Varying a nanobody against the ATP synthase epsilon chain

The surface covered by this nanobody lay mostly on beta strands of the ATP synthase epsilon chain from Helicobacter pylori. It combined aromatic and aliphatic side chains with several charged ones and took in a few loop residues.

Target sequence: MALLKISVVVPEGEVYTGEVKSVVLPGVEGEFGVLYGHSNMITLLQAGVVEIETENQKEHIAINWGYAEVTNERVDILADGAVFIKKGSDDRDDAISRAKKLLEDASSDRLAVSSVLAKIESL

Starting nanobody: QVQLQESGGGLVQAGGSLRLSCAASGRSFNINGMGWYRQAPGKEREFVATIILKRMTDYADSVKGRFTISRDNAKNTVYLQMNSLKPEDTAVYYCAAAEGLRRALGRRPEDVAYWGQGTQVTVSS

The two are predicted to dock like this:
């Protein structure tokens, strides 16, 4: 299976770069998945979690809002703010706390934020 | 094959304001970031501000709170409102455009795909 190239950046710098099996994006009209060979698009992202699947595990990046550019072989995400939550890292609890704050600050929709916060806490 | 046309430069006294404009023309497919750099005599060209797509913005620390970048979607034009100008803002200001979202970050001149010819801004004391 061909791997999808992904870049997640914020104005301050790069948050994540890699090659992955799939990406799930928090689009403004709902979550959607991207694999290698997806059609070209640029779309607006809402507050939520970017889920990436590597060979052996899933990784998560919380974003407050941004844009995604999707092509056949890559996904480029530019977010206003982002927090990478690395599975098994020493600072994981701090990253989860920062991600929760990022998402709470990003939306006045308490129901949507509550759902995304629950997902982050279960990581 | 994108041409960038700057306007609005000139001479202004310290504390004054200017508004720069940059219109993009030609085949402007996949221009995701537009912004401004400046170059003072004897110095390297430095990042000033960028606007990505319609509304994501970033500024150099030296201009935060004084300069505002904005975009007119109908005219494919970006603006730099420069307030509280200081003599150290004196420079040639260049419009810059980047292709693709990844390069739209705007902090690195090597990521710029298109440059304008520049417009002189002179701030007298």

Numbering runs sequentially along each chain and does not follow an antibody scheme. All structures and binding outcomes here were computed, and none was measured.

At the start, the nanobody's CDR2 loop lay across the target's Pro11, Trp65, Tyr67, Leu78, Ala79 and Asp80. Its CDR3 loop met target residues Tyr67 through Glu69, along with Asp76 and Leu78. Each variant was made from the best design so far, the incumbent, and compared with it.

The first variant, D58Y in CDR2, was computed to be strongly favorable. The aspartate had rested against the target's Pro11. Tyrosine kept that contact and formed a hydrogen bond to target Asp80, which the binder's Met56 stopped touching. An aromatic ring suits a proline surface, and removing a negative charge near Asp80 may also have helped. D58Y was carried forward.

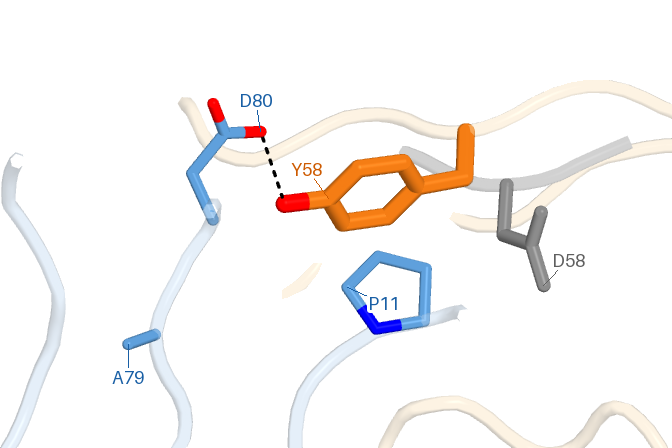
D58Y, with the old side chain in gray, the new one in orange, and target residues Pro11, Ala79 and Asp80 in blue. Dashes in these pictures mark polar contacts in a single prediction; the text follows the consensus of the predictions, so the two can differ.

M56Y, in the same loop, was computed to be strongly unfavorable. The incumbent's methionine nestled among target Trp65, Gly66, Tyr67, Leu78 and Ala79. With tyrosine there, the nanobody could not be placed reliably, so there were no new contacts to compare. A rigid ring may have been unable to fit where the flexible chain did.

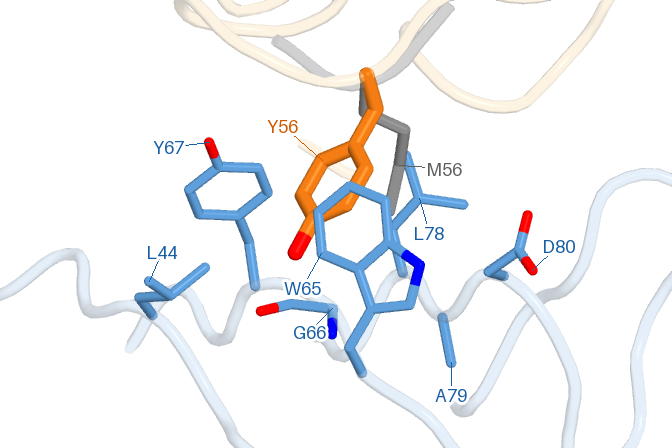
M56Y laid onto the incumbent's pose, among target residues including Trp65, Tyr67 and Leu78.

For M56V+Y58V, the computed effect was highly unfavorable. No dependable binding arrangement emerged. Valine probably lacked methionine's reach toward target Trp65 and Leu78, and it had no hydroxyl to replace tyrosine's bond to target Asp80. Either loss could have been responsible.

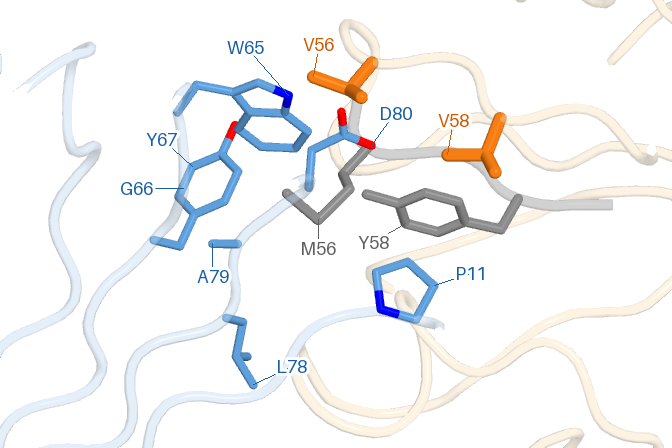
M56V+Y58V beside target residues including Pro11, Trp65, Leu78 and Asp80.

In CDR3, L101N was computed to be very unfavorable. Leucine had lain against target Tyr67, Ala68, Glu69 and Leu78, with its backbone hydrogen-bonded to Glu69. Asparagine left the nanobody's position uncertain. It is close to leucine in size, but its polar amide was probably a poor partner for the nonpolar parts of this patch.

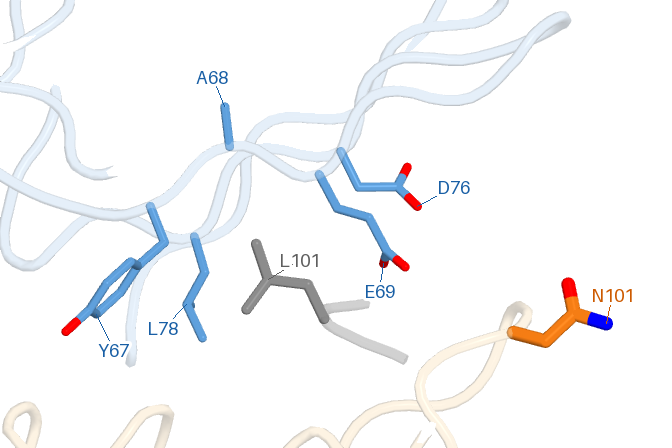
L101N overlaid on the incumbent's pose, with target Tyr67, Ala68, Glu69, Asp76 and Leu78.

The CDR1 mutation N32Y was computed to be favorable. Asparagine had only grazed target Ile42 and Glu69, whereas tyrosine settled against both and hydrogen-bonded to Glu69. The longer side chain seemed to bridge a gap, offering a ring to the isoleucine and a polar group to the glutamate. The binder's Leu53 also gained contact with target Ile42, and its Leu101 with target Asp76. The incumbent now carried N32Y+D58Y.

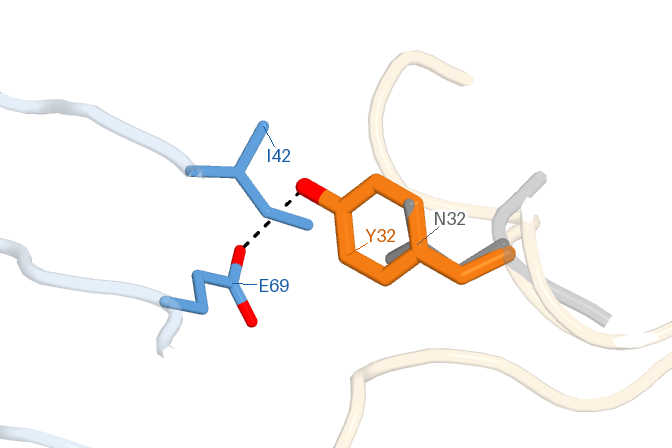
N32Y next to the target's Ile42 and Glu69.

L101F+A104I enlarged two CDR3 side chains and was computed to be unfavorable. Phenylalanine met the same target residues as leucine, while isoleucine reached target Val9, Val10, Pro11 and Leu78, where alanine had only brushed Leu78. Elsewhere, the binder's Met56 and Arg102 gained contacts, but its Leu53 lost target Ile42 and its Leu105 lost target Pro11 and Leu78. The added bulk may have displaced existing packing, though neither mutation could be singled out.

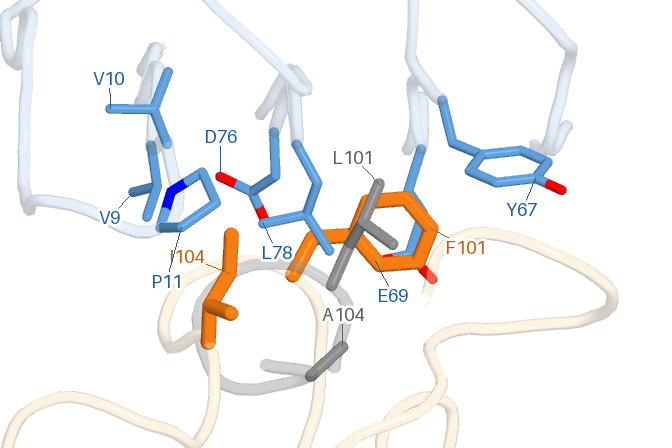
L101F+A104I with target residues including Val9, Pro11, Tyr67 and Leu78.

The computed result for I52M, in CDR2, was strongly unfavorable. Methionine retained isoleucine's contact with target Leu78 and added Pro11, and other CDR2 residues picked up contacts too. However, the binder's Tyr32 lost its packing and hydrogen bond with target Glu69, and its Leu53 left target Ile42. This suggested a shift that gained on one side of the interface at greater cost to the other.

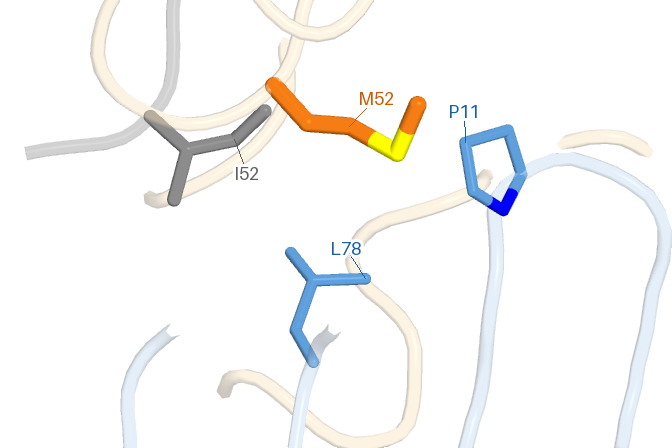
I52M near the target's Pro11 and Leu78.

M56E placed a charge in CDR2 and was computed to be highly unfavorable. Glutamate stayed against target Trp65 and Tyr67 and hydrogen-bonded to the latter, but gave up methionine's contacts with Leu78 and Ala79. The binder's Tyr58 lost its bond to target Asp80, and its Arg55 and Leu101 also lost contacts. The new bond probably could not repay the cost of putting a carboxylate in hydrophobic surroundings.

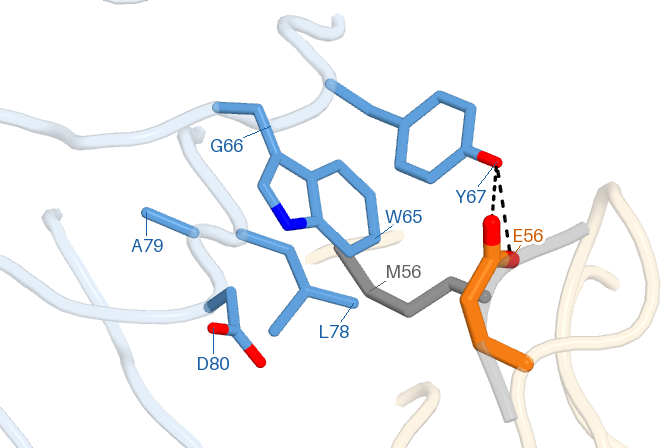
M56E among target residues including Trp65, Tyr67, Leu78 and Ala79.

Two phenylalanines, M56F+Y58F, were computed to be very unfavorable. The prediction offered no trustworthy placement on the target. Binder position 58 kept its ring but lacked the hydroxyl for bonding to target Asp80. Position 56 again presented a ring to the patch around target Trp65, and the M56Y result suggested that this alone might have been enough.

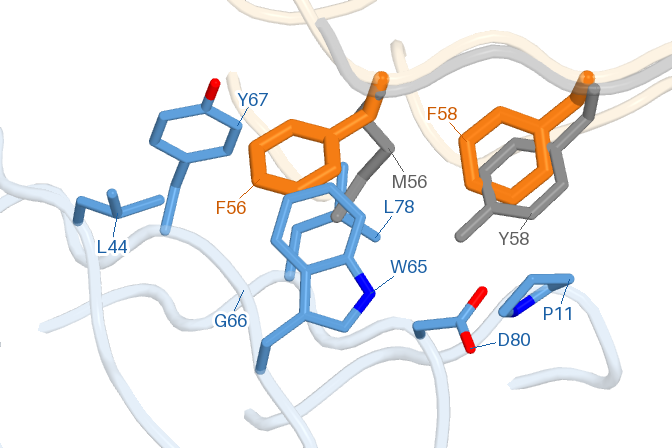
M56F+Y58F laid onto the incumbent's pose, with target residues including Pro11, Trp65 and Asp80.

L105G removed a CDR3 side chain and was computed to be roughly neutral. Leucine had leaned on target Pro11 and Leu78, which glycine scarcely reached. Those contacts apparently contributed little on balance, showing that a residue can sit at an interface without carrying it. The incumbent kept Leu105.

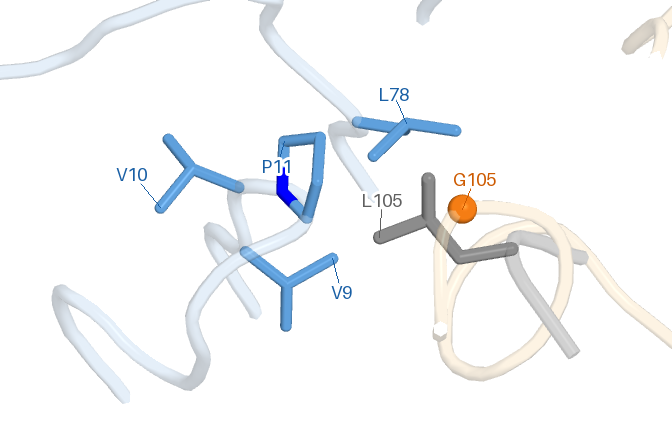
L105G beside target Val9, Val10, Pro11 and Leu78.

K54M+R102K, spanning CDR2 and CDR3, was computed to be strongly unfavorable. At binder position 54, methionine only skimmed target Tyr67, as lysine had. At position 102, lysine kept arginine's contacts with target Ser7 and Asp76 and remained near the like charge of target Arg74. The contacts did not explain the result.

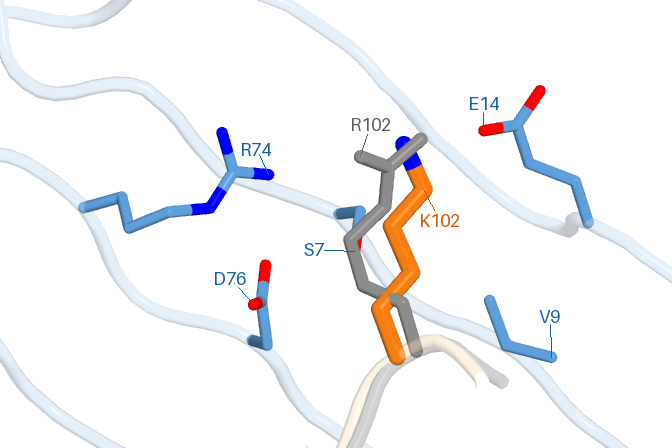
R102K with target Ser7, Val9, Glu14, Arg74 and Asp76.

On its own, K54L was computed to be unfavorable. Lysine and leucine alike made only glancing contact with target Tyr67, so the interface offered no clear cause. One possibility was that a position so little covered by the target suited a charged side chain better than an oily one.

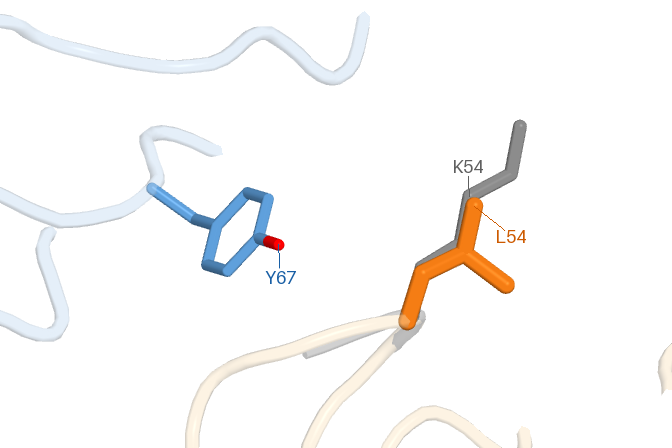
K54L alongside the target's Tyr67.

With I52W, the computed effect was unfavorable. Tryptophan, like isoleucine, rested on target Leu78. The binder's Arg102 gained a salt bridge to target Asp76 and contact with Arg74, and its Met56 reached target Asp80, but its Leu105 came away from target Pro11 and Leu78. Since L105G had been neutral, that loss was a weak explanation. Size alone was no guide either, because the smaller methionine had fared worse here.

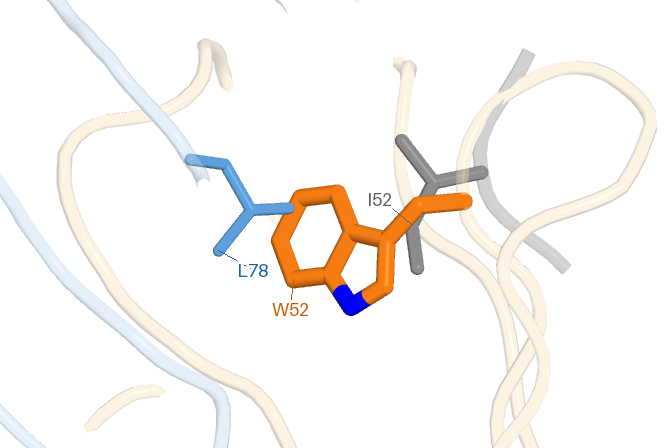
I52W against the target's Leu78.

The CDR2 pair I52V+R55L was computed to be favorable. Valine kept isoleucine's contact with target Leu78 and added Tyr67, while leucine kept arginine's contact with target Trp65 and added Leu44. Both new residues also made backbone hydrogen bonds to Tyr67. The loop may have settled closer to the target strand, with leucine suiting its nonpolar neighbors, but neither mutation was tested alone. Both joined N32Y+D58Y in the incumbent.

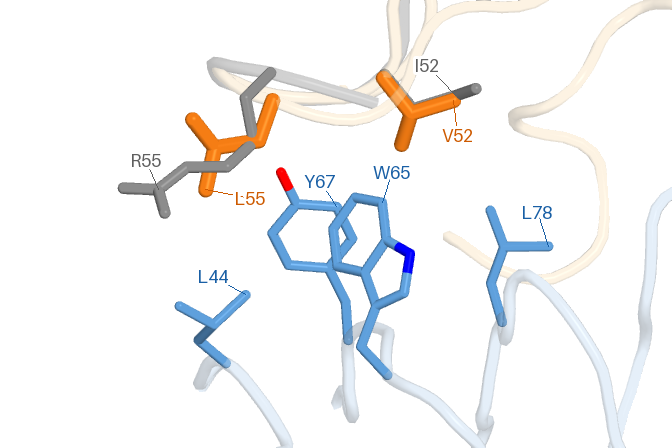
I52V+R55L with target Leu44, Trp65, Tyr67 and Leu78.

At the same positions, V52M+L55P was computed to be highly unfavorable. Methionine still met target Tyr67 and Leu78, but proline lost Leu44 and hardly reached Trp65. Neither position kept its backbone bond to Tyr67. The binder's Lys54 took up such a bond, along with contacts to Leu44 and Tyr67, while its Leu53 left target Ile42. Proline restricts the backbone and lacks an amide hydrogen, so it may have reshaped the loop, although methionine at 52 had already fared badly alone.

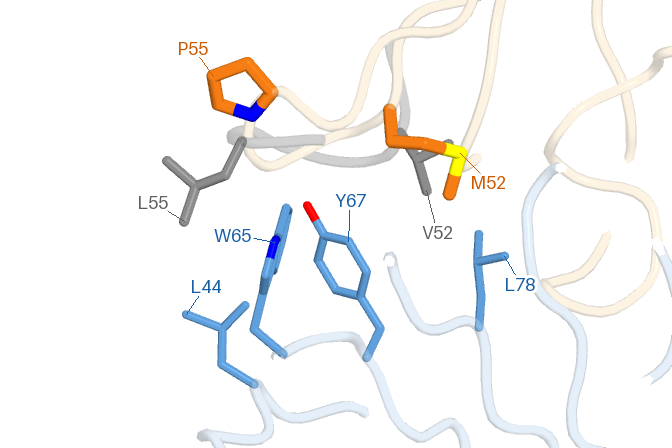
V52M+L55P beside target Leu44, Trp65, Tyr67 and Leu78.

K54V+L105Y came out as strongly unfavorable in the computation. Valine, like lysine, stayed at the fringe of target Tyr67. Tyrosine kept leucine's contacts, extended to target Val9 and Val10, and hydrogen-bonded to the backbone of target Ala79. The binder's Tyr58 also gained packing with target Asp80, but its Val52 lost the backbone bond to Tyr67. That loss, or the removal of Lys54, may have outweighed the larger footprint.

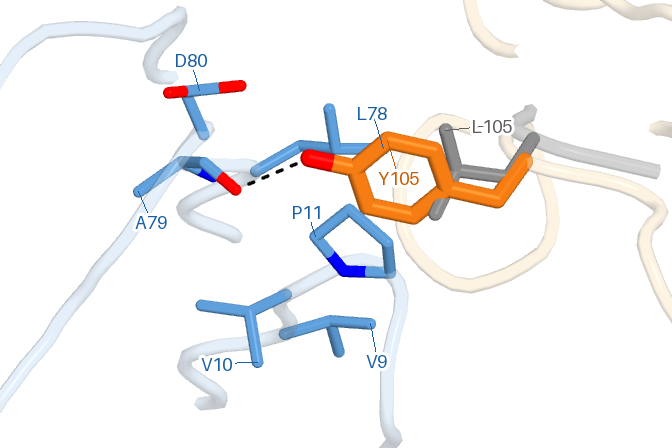
L105Y among target residues including Val9, Val10, Pro11, Leu78 and Ala79.

Together, K54I+R102K were computed to be very unfavorable. Binder position 54 remained marginal to target Tyr67. Lysine at 102 lost arginine's contacts with target Ser7 and Asp76 while staying near target Arg74, plausibly keeping the repulsion without the compensating packing. Its share was uncertain, since replacing Lys54 alone had also been costly.

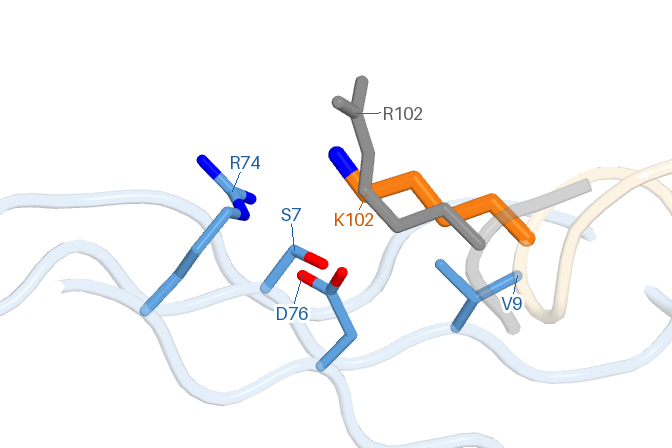
R102K near target Ser7, Val9, Arg74 and Asp76.

L101W, in CDR3, was computed to be strongly unfavorable. Leucine had fitted among target Tyr67, Ala68, Glu69, Asp76 and Leu78, whereas the tryptophan variant had no reliable position on the target. The indole was probably too large for that space.

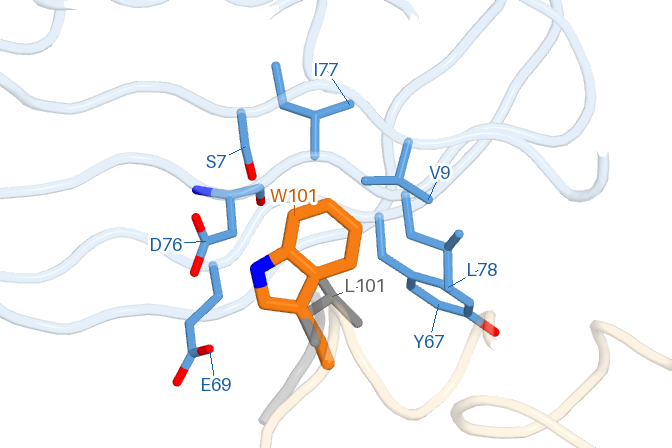
L101W overlaid on the incumbent's pose, with target residues including Tyr67, Glu69, Asp76 and Leu78.

The best design overall carried N32Y+I52V+R55L+D58Y. It was computed to be strongly favorable relative to the start, and its interface was predicted with confidence.

Final nanobody: QVQLQESGGGLVQAGGSLRLSCAASGRSFNIYGMGWYRQAPGKEREFVATIVLKLMTYYADSVKGRFTISRDNAKNTVYLQMNSLKPEDTAVYYCAAAEGLRRALGRRPEDVAYWGQGTQVTVSS

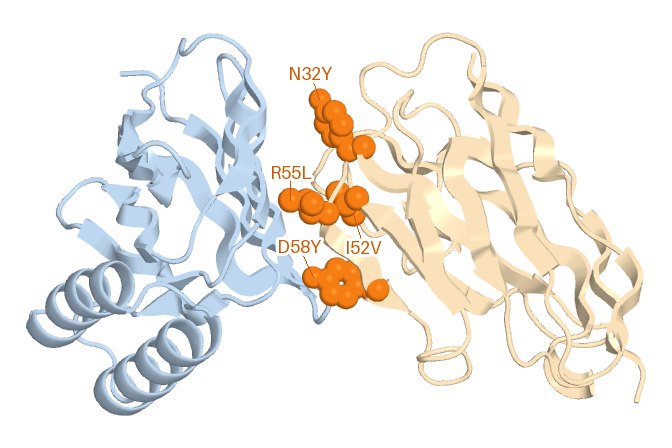
The whole final complex, with the target in pale blue, the binder in pale orange and the side chains that differ from the start as orange spheres.

The predictions favored a binder that covered the target's Trp65, Tyr67 and Leu78 with moderately sized hydrophobic side chains. The binder's Met56 and Leu101 appeared central, since every variant that replaced either was unfavorable. Its Val52 and Leu55 were favored as a pair, combining nonpolar packing with backbone hydrogen bonds to target Tyr67. On the flanks, the predictions preferred tyrosines that could both pack and hydrogen-bond, with binder Tyr32 meeting target Ile42 and Glu69, and binder Tyr58 meeting target Pro11 and Asp80.

The predictions also favored keeping the binder's Lys54, despite its slight contact, and Arg102, although that residue was never changed alone. The side chain of its Leu105 appeared dispensable. The binder changes to avoid were rings or a negative charge at 56, polar or aromatic residues at 101, methionine or tryptophan at 52, hydrophobic replacements at 54 and possibly proline at 55. Extra contacts were not enough to improve predicted binding when they came at the expense of hydrogen bonds to the target's Tyr67, Glu69 or Asp80.